# Mutating a minibinder against FliS

The target is the flagellar secretion chaperone FliS.

Target sequence: MQVMVNKKAMEGYGRGAIESEVNYASPYRIIQMLMEGALARVATAKGCIARNEIAEKGHQISWCIRIVEGLKTSLDAEKGGEIAANLDSLYDYITRRLLEANVSNDVAILDEVTKLLEEIKAGWDGIPPEFH

Starting binder: MSELERFRRILERELARNPEARERLRRANRELRRDGSDEAFVALFEALSEIPGVRPIGIFSALINGRPQVSEAEARRLLIEFLDEVLGDEDDQ

Backbone model:
């Protein structure tokens, strides 16, 4: 699967016109924070499964799904074109896998989700500052 | 009508229909005012994501529209103030 993102990731989110680097607010930084949050929730859910804390695992997965939906709803289909459509489909897949993991408590599915989110985030993090 | 006013109308309508979402958003907004952390900001963004017809990133973009080099502190303040107005909250909170 190819989830490499770079300047194309900015196109998928309608590319903000924010240039300066000194702790400035930007759509780039918001998306980055959401991706970090989703990864943290998956990691916590895996720990909950390991400790048999099934109710808390459910809360963590539900929160992760909300974050992924936030990433999906932030996409700009008009400006992002095929890249936005591809990311939209990938986020839908991630949500379906999270729902399955919630039913099955299958850590391998959470590992799959982690890898997908990490690939998306790695592409996002690599966008040069002048494109932020 | 501006993009912010469009979002304001949607938020007012949808939050009136969902008192629990309204309270979660109010709580998240209050926590962001107190804490200012990335985690608090993500929580606020999540609360906004629950609301149909609202793109949270769109609100953020509209708030900083045309302003070069808006600081994170300033953007946070603008967002908090916008949501205070939507929620009907005043400084006495």
């Amino acid at each position: 699967m190819q989830v490499m993102v770079n300047k194309k990731a900015m196109e998928g989110y309608g590319r903000g016109a924010i240039e300066s680097e000194v702790n400035y607010a930007s759509p780039y930084r918001i998306i980055q924070m959401l991706m970090e949050g989703a990864l943290a929730r998956v990691a916590t859910a895996k720990g909950c499964i390991a400790r048999n804390e099934i109710a808390e695992k459910g809360h963590q997965i539900s929160w992760c799904i909300r974050i992924v939906e936030g990433l999906k709803t932030s996409l700009d289909a008009e400006k992002g074109g095929e890249i936005a459509a591809n990311l939209d489909s990938l986020y839908d897949y991630i949500t379906r896998r999270l729902l399955e993991a919630n039913v099955s408590n299958d850590v391998a599915i959470l590992d799959e989700v982690t890898k997908l989110l990490e690939e998306i985030k790695a592409g996002w993090d690599g966008i040069p500052p002048e494109f932020h | 009508m501006s993009e912010l006013e469009r979002f304001r109308r949607i938020l007012e309508r949808e939050l009136a229909r969902n008192p629990e979402a309204r309270e979660r958003l109010r709580r998240a907004n209050r926590e962001l005012r107190r804490d200012g952390s990335d985690e608090a900001f993500v929580a606020l963004f999540e609360a906004l994501s629950e609301i149909p017809g609202v793109r949270p990133i769109g609100i953020f973009s509209a708030l900083i529209n045309g302003r070069p080099q808006v600081s994170e502190a300033e953007a946070r303040r603008l967002l908090i103030e916008f949501l205070d107005e939507v929620l009907g909250d005043e400084d006495d909170q």

All structures and binding outcomes here are computed predictions, not measurements.

## Trial 1: E46K and V70L

In silico, E46K with V70L should lower affinity. In the starting binder, Glu46 on helix 3 lies against the target's Trp63 and Ile67, while Val70, in a loop, makes a backbone hydrogen bond with target Ala25. The variant cannot be placed reliably, so either the charge reversal or the bulkier loop residue could be responsible.

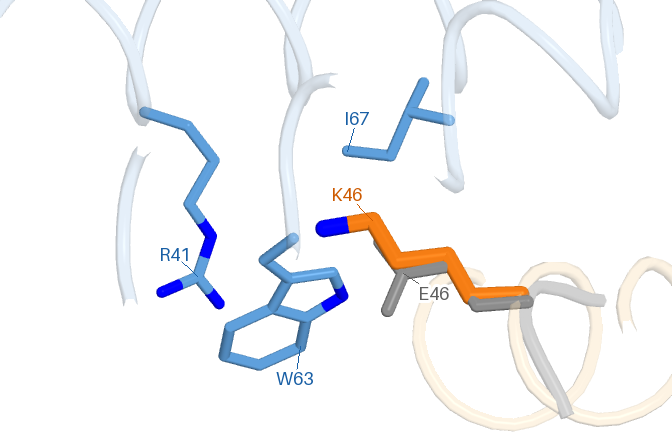
E46K laid onto the earlier pose near Arg41, Trp63 and Ile67, with the old side chain gray, the new one orange and target residues blue. In every panel, a dashed line is a polar contact in that particular model; some don't hold up in repeat predictions, and the text doesn't count them.

## Trial 2: F45Y and E50D

With F45Y and E50D, predicted affinity seems about the same. On helix 3, Tyr45 keeps the phenylalanine's packing against target Ile30 and Leu34 and adds a hydrogen bond to Ser74. Asp50, though shorter than glutamate, still forms the salt bridge with target Arg66. The starting binder remains the working design.

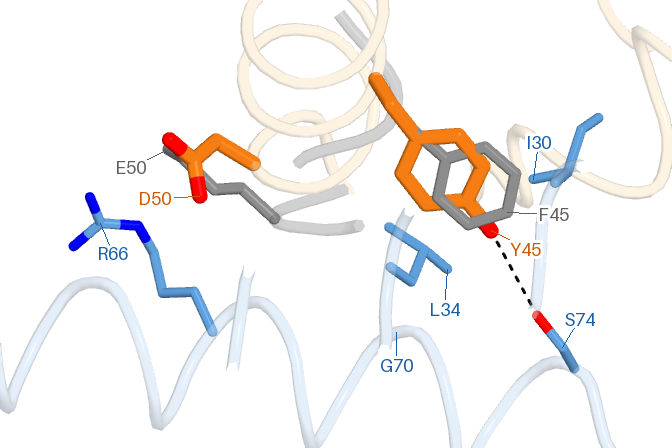
F45Y and E50D with target Ile30, Leu34, Arg66, Gly70 and Ser74.

## Trial 3: F41N and R55V

F41N and R55V leave a binder predicted to be weaker. Phe41, on helix 3, covers target Ile30 and Met33, and the loop residue Arg55 hydrogen-bonds to the backbone of target Ser74. No dependable pose emerges, but asparagine is a poor substitute for a greasy ring, and valine's side chain cannot donate a hydrogen bond.

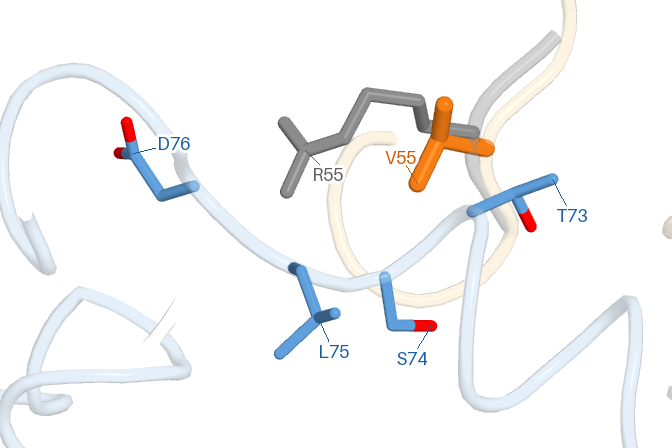
R55V laid onto the earlier pose beside target Thr73, Ser74, Leu75 and Asp76.

## Trial 4: E46I and E72L

In silico, E46I with E72L should raise affinity greatly. Ile46 packs against target Ile67 and Arg66, and nearby Ala43 of the binder now meets Trp63. Removing a carboxylate from this largely nonpolar patch plausibly helps. On helix 5, Leu72 gives up glutamate's contacts with target Asn23, Tyr24 and Ala25 and settles against Met33. The mutations share the credit, and this becomes the working design.

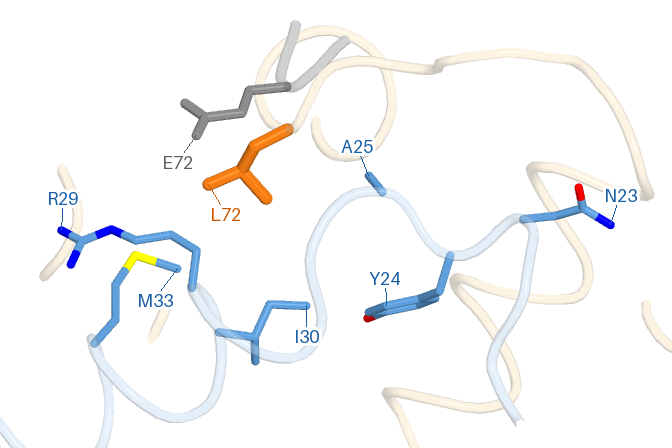
E72L with target Asn23, Tyr24, Ala25, Arg29, Ile30 and Met33.

## Trial 5: I46E and I64Y

Against the new working design, I46E with I64Y appears to have much lower predicted affinity, and the pose becomes uncertain. Restoring glutamate returns a charge to the patch by target Ile67. Tyrosine may also be too large for position 64 on helix 4, where isoleucine rests against target Tyr24.

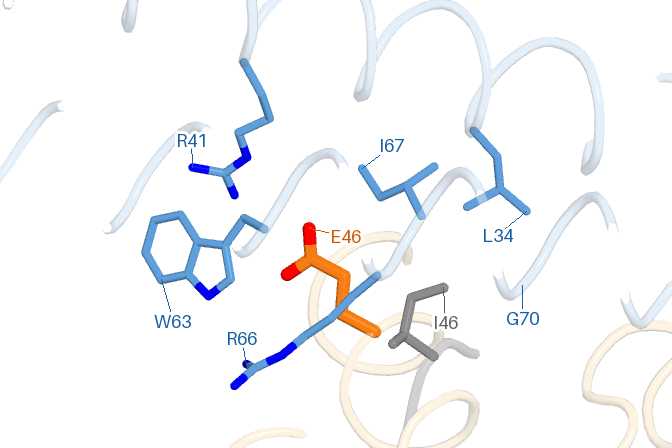
I46E with target Leu34, Arg41, Trp63, Arg66, Ile67 and Gly70.

## Trial 6: F45D and L72A

F45D and L72A make for a far weaker binder in the prediction, with no trustworthy pose. Aspartate would put a charge where the ring meets target Ile30 and Leu34, and alanine is probably too short to reach Met33 as Leu72 does.

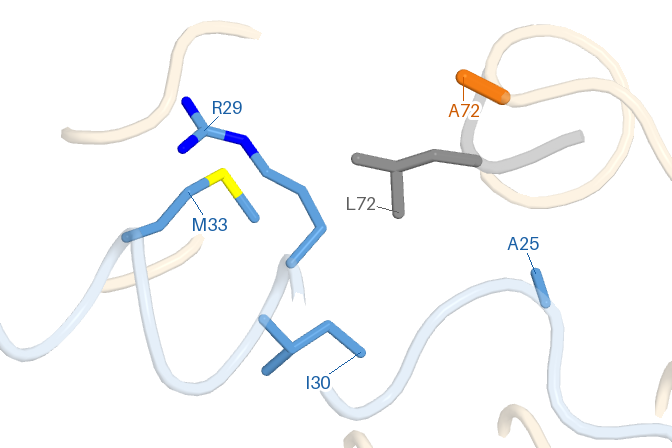
L72A laid onto the earlier pose near target Ala25, Arg29, Ile30 and Met33.

## Trial 7: F41I and L63K

Computationally, F41I with L63K should lower affinity. Ile41 still touches target Met33 but loses Ile30, suggesting that this position needs reach as well as hydrophobicity. Binder position 63, on helix 4, makes no consistent target contact as either residue, so any effect there is probably indirect.

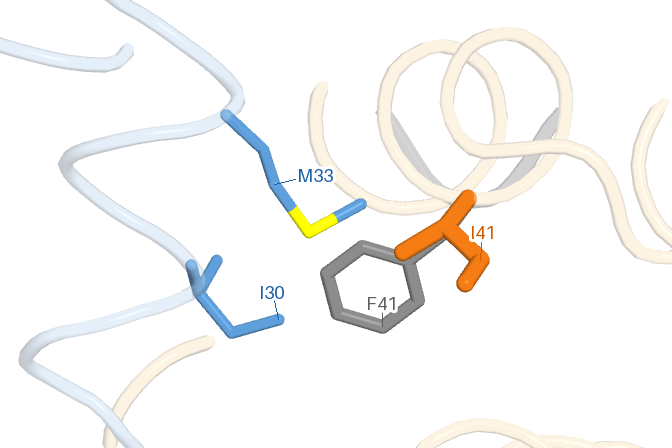
F41I with target Ile30 and Met33.

## Trial 8: D38I and V70S

The D38I and V70S variant seems to have sharply lower predicted affinity. On helix 3, Ile38 keeps aspartate's contact with target Met33 but forfeits its salt bridge to Arg29. Binder Phe41 also slips off Ile30, and Val42 off Met33. Escaping the like charge of target Glu36 and regaining the backbone bond to Ala25 through Ser70 apparently cannot compensate.

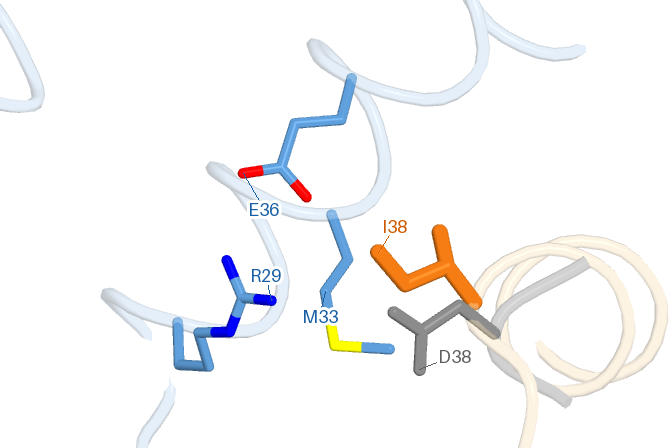
D38I with target Arg29, Met33 and Glu36.

## Trial 9: S61V and L72E

S61V and L72E give a binder predicted to be stronger. Glu72 leaves target Met33, recovers its backbone hydrogen bond with Asn23 and forms a salt bridge with Arg29. On helix 4, Ser61 only grazes target Glu21 and Tyr24, and Val61 only grazes Pro27. The contacts point toward Glu72, though neither mutation is tested alone. This becomes the working design, and its success without Leu72 suggests that Ile46 drove the earlier gain.

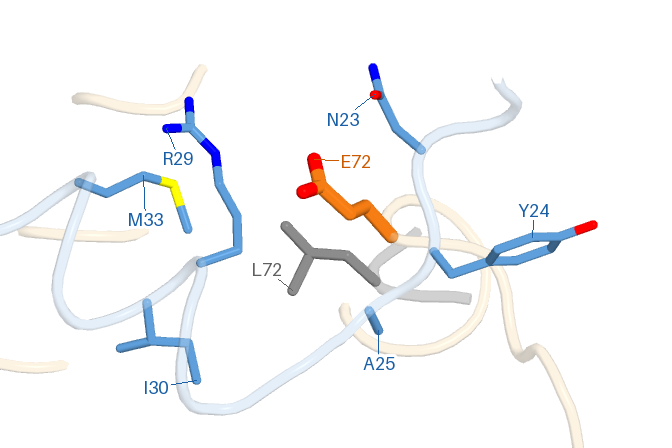
L72E with target Asn23, Tyr24, Ala25, Arg29, Ile30 and Met33.

## Trial 10: V42I and F45Y

In silico, V42I with F45Y should leave affinity about where it is. On helix 3, Ile42 meets the same target residues as valine: Met33, Leu34 and Ile67. Tyr45 again bonds to target Ser74, perhaps only repaying the cost of stripping water from its hydroxyl. Neither mutation is kept.

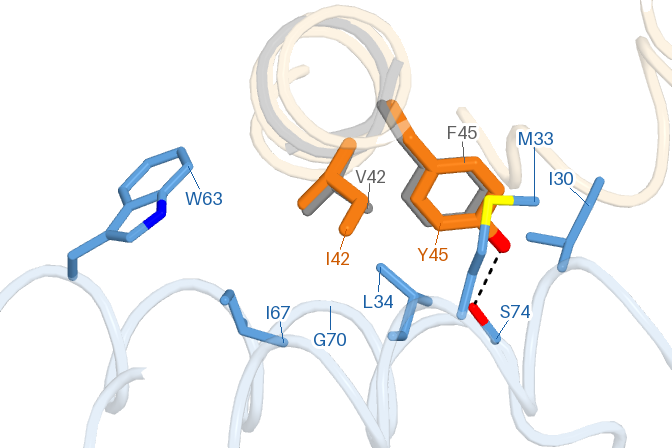
V42I and F45Y with target Ile30, Met33, Leu34, Trp63, Ile67, Gly70 and Ser74.

## Trial 11: I46F and E50I

With I46F and E50I, computed affinity looks far lower, and no reliable pose is found. Phenylalanine may crowd the space that Ile46 fills among target Trp63, Arg66 and Ile67, while Ile50 cannot form the salt bridge to Arg66.

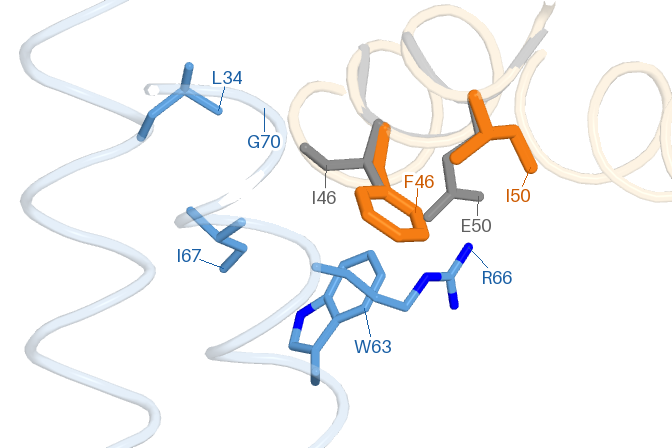
I46F and E50I laid onto the earlier pose near target Leu34, Trp63, Arg66, Ile67 and Gly70.

## Trial 12: E50D and S71G

E50D and S71G leave a much weaker predicted binder. Asp50 keeps its bridge to target Arg66, although binder Ile46 loses Ile67. Position 71, in the loop, only brushes target Tyr24 and Ala25 as either residue, and glycine loses a faint touch on Asn23. The contacts hardly explain so large a drop. Since E50D was tolerated in an earlier background, I suspect glycine loosens the loop.

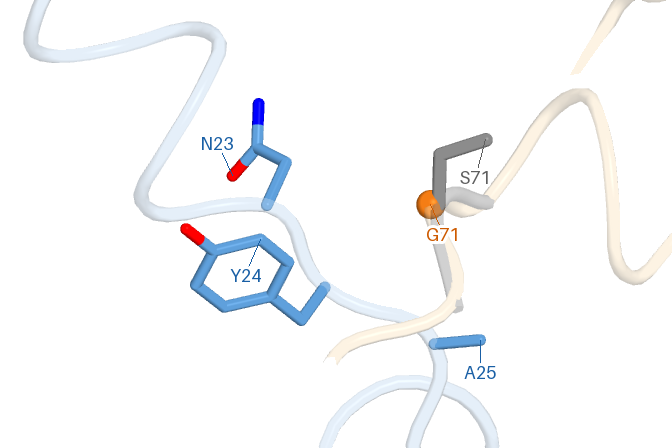
S71G with target Asn23, Tyr24 and Ala25.

## Trial 13: F41R and E50I

In the models, F41R with E50I should lower affinity drastically, and the binder cannot be placed with confidence. Arginine would bring a charge onto target Ile30 and Met33, while isoleucine again removes the acid paired with Arg66.

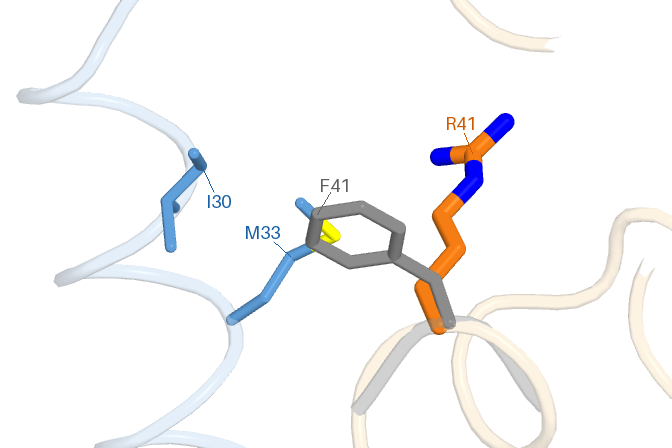
F41R laid onto the earlier pose beside target Ile30 and Met33.

## Trial 14: V42F and S71T

The V42F and S71T variant appears far lower in predicted affinity. Phe42 retains target Met33 and Leu34 but loses Ile67. Binder Asp38 also loses its bridge to Arg29, and Ala43 its contact with Trp63, as though the ring wedges helix 3 away. Thr71 leans more firmly on target Tyr24, but its own effect cannot be separated.

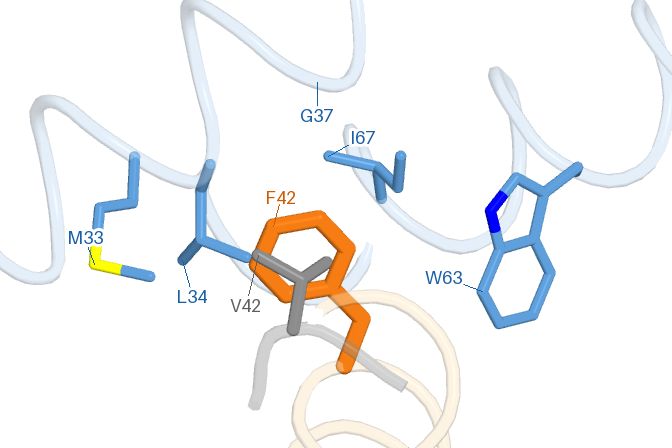
V42F with target Met33, Leu34, Gly37, Trp63 and Ile67.

## Trial 15: A43L and E50K

A43L and E50K yield a binder expected to be far weaker, with no convincing pose. Leucine may not fit where Ala43 sits against target Trp63, and Lys50 would face Arg66 with a like charge.

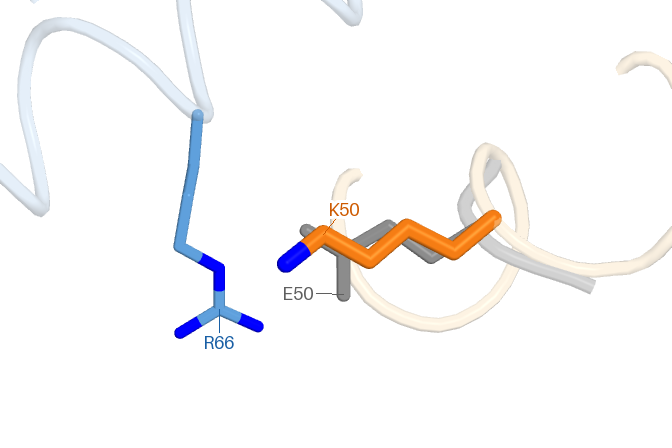
E50K laid onto the earlier pose beside target Arg66.

## Trial 16: F45Y and V61Q

In silico, F45Y with V61Q should leave affinity essentially unchanged. Tyr45 once more adds its bond to target Ser74, and the longer Gln61 packs against Pro27, which valine merely brushes. The extra contacts bring no clear benefit, so the working design stands.

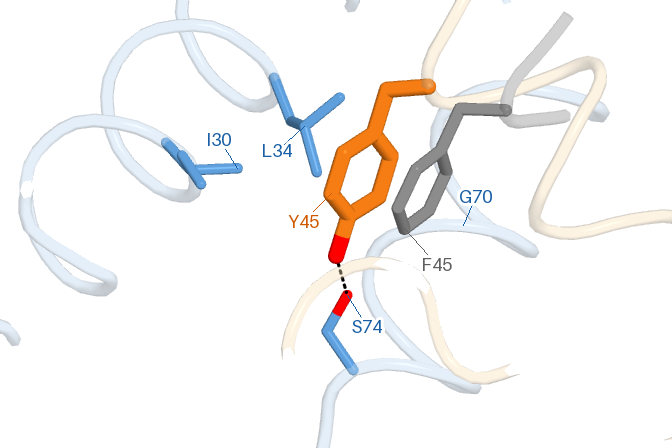
F45Y with target Ile30, Leu34, Gly70 and Ser74.

## Trial 17: F41A and Q69E

With F41A and Q69E, predicted affinity seems lower. Ala41 loses both target Ile30 and Met33, whereas Glu69, in the loop, lies against Tyr24 just as glutamine does. The missing ring is the likelier cause.

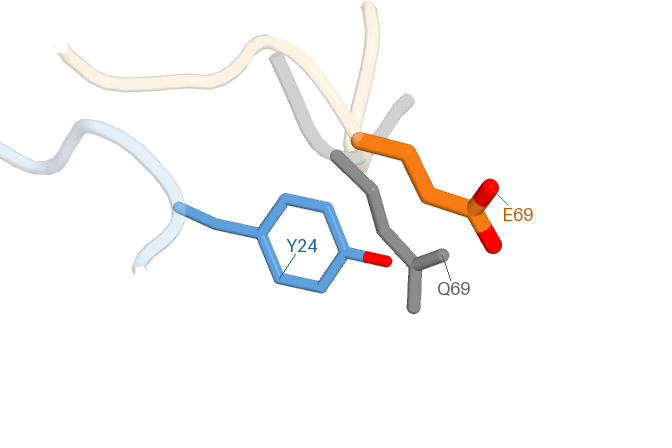
Q69E with target Tyr24.

## The final design

The best design comes from trial 9 and is predicted, with a confidently modelled interface, to bind far better than the start. Because position 72 returns to glutamate, its only net mutations are E46I and S61V.

Final binder: MSELERFRRILERELARNPEARERLRRANRELRRDGSDEAFVALFIALSEIPGVRPIGIFVALINGRPQVSEAEARRLLIEFLDEVLGDEDDQ

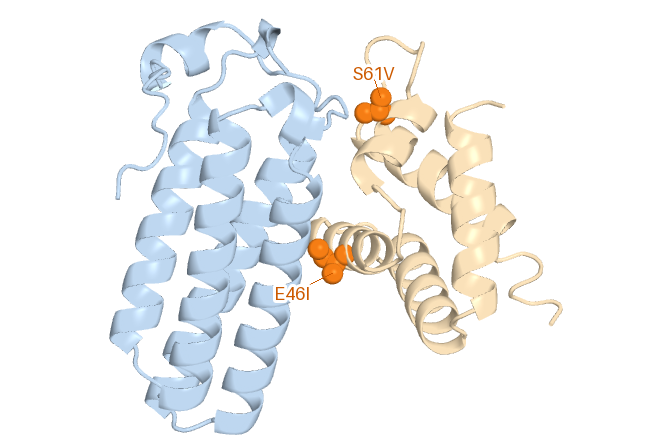
The final complex, with the target pale blue, the binder pale orange and side chains that differ from the start as orange spheres.

## What FliS wants from a binder

The predictions favor a nonpolar face on binder helix 3, laid over target Ile30, Met33, Leu34, Trp63 and Ile67. It needs phenylalanine at 41, valine or isoleucine at 42, phenylalanine or tyrosine at 45, and isoleucine at 46, with a small alanine at 43. From helix 4, Ile57 and Phe60 add further cover on target Ile30.

Around that core, the models prefer acids facing the target's arginines: binder Asp38 and Glu72 with Arg29, and Glu50 with Arg66. Backbone hydrogen bonds from binder Val70 and Glu72 to target Ala25 and Asn23 secure the edge.

The predictions argue against charge in the nonpolar face, smaller residues at 41, extra bulk at 42, 43 or 46, losing the acid at 38 or 50, and perhaps replacing Ser71. Since every trial pairs two mutations, these position-by-position preferences remain inferences.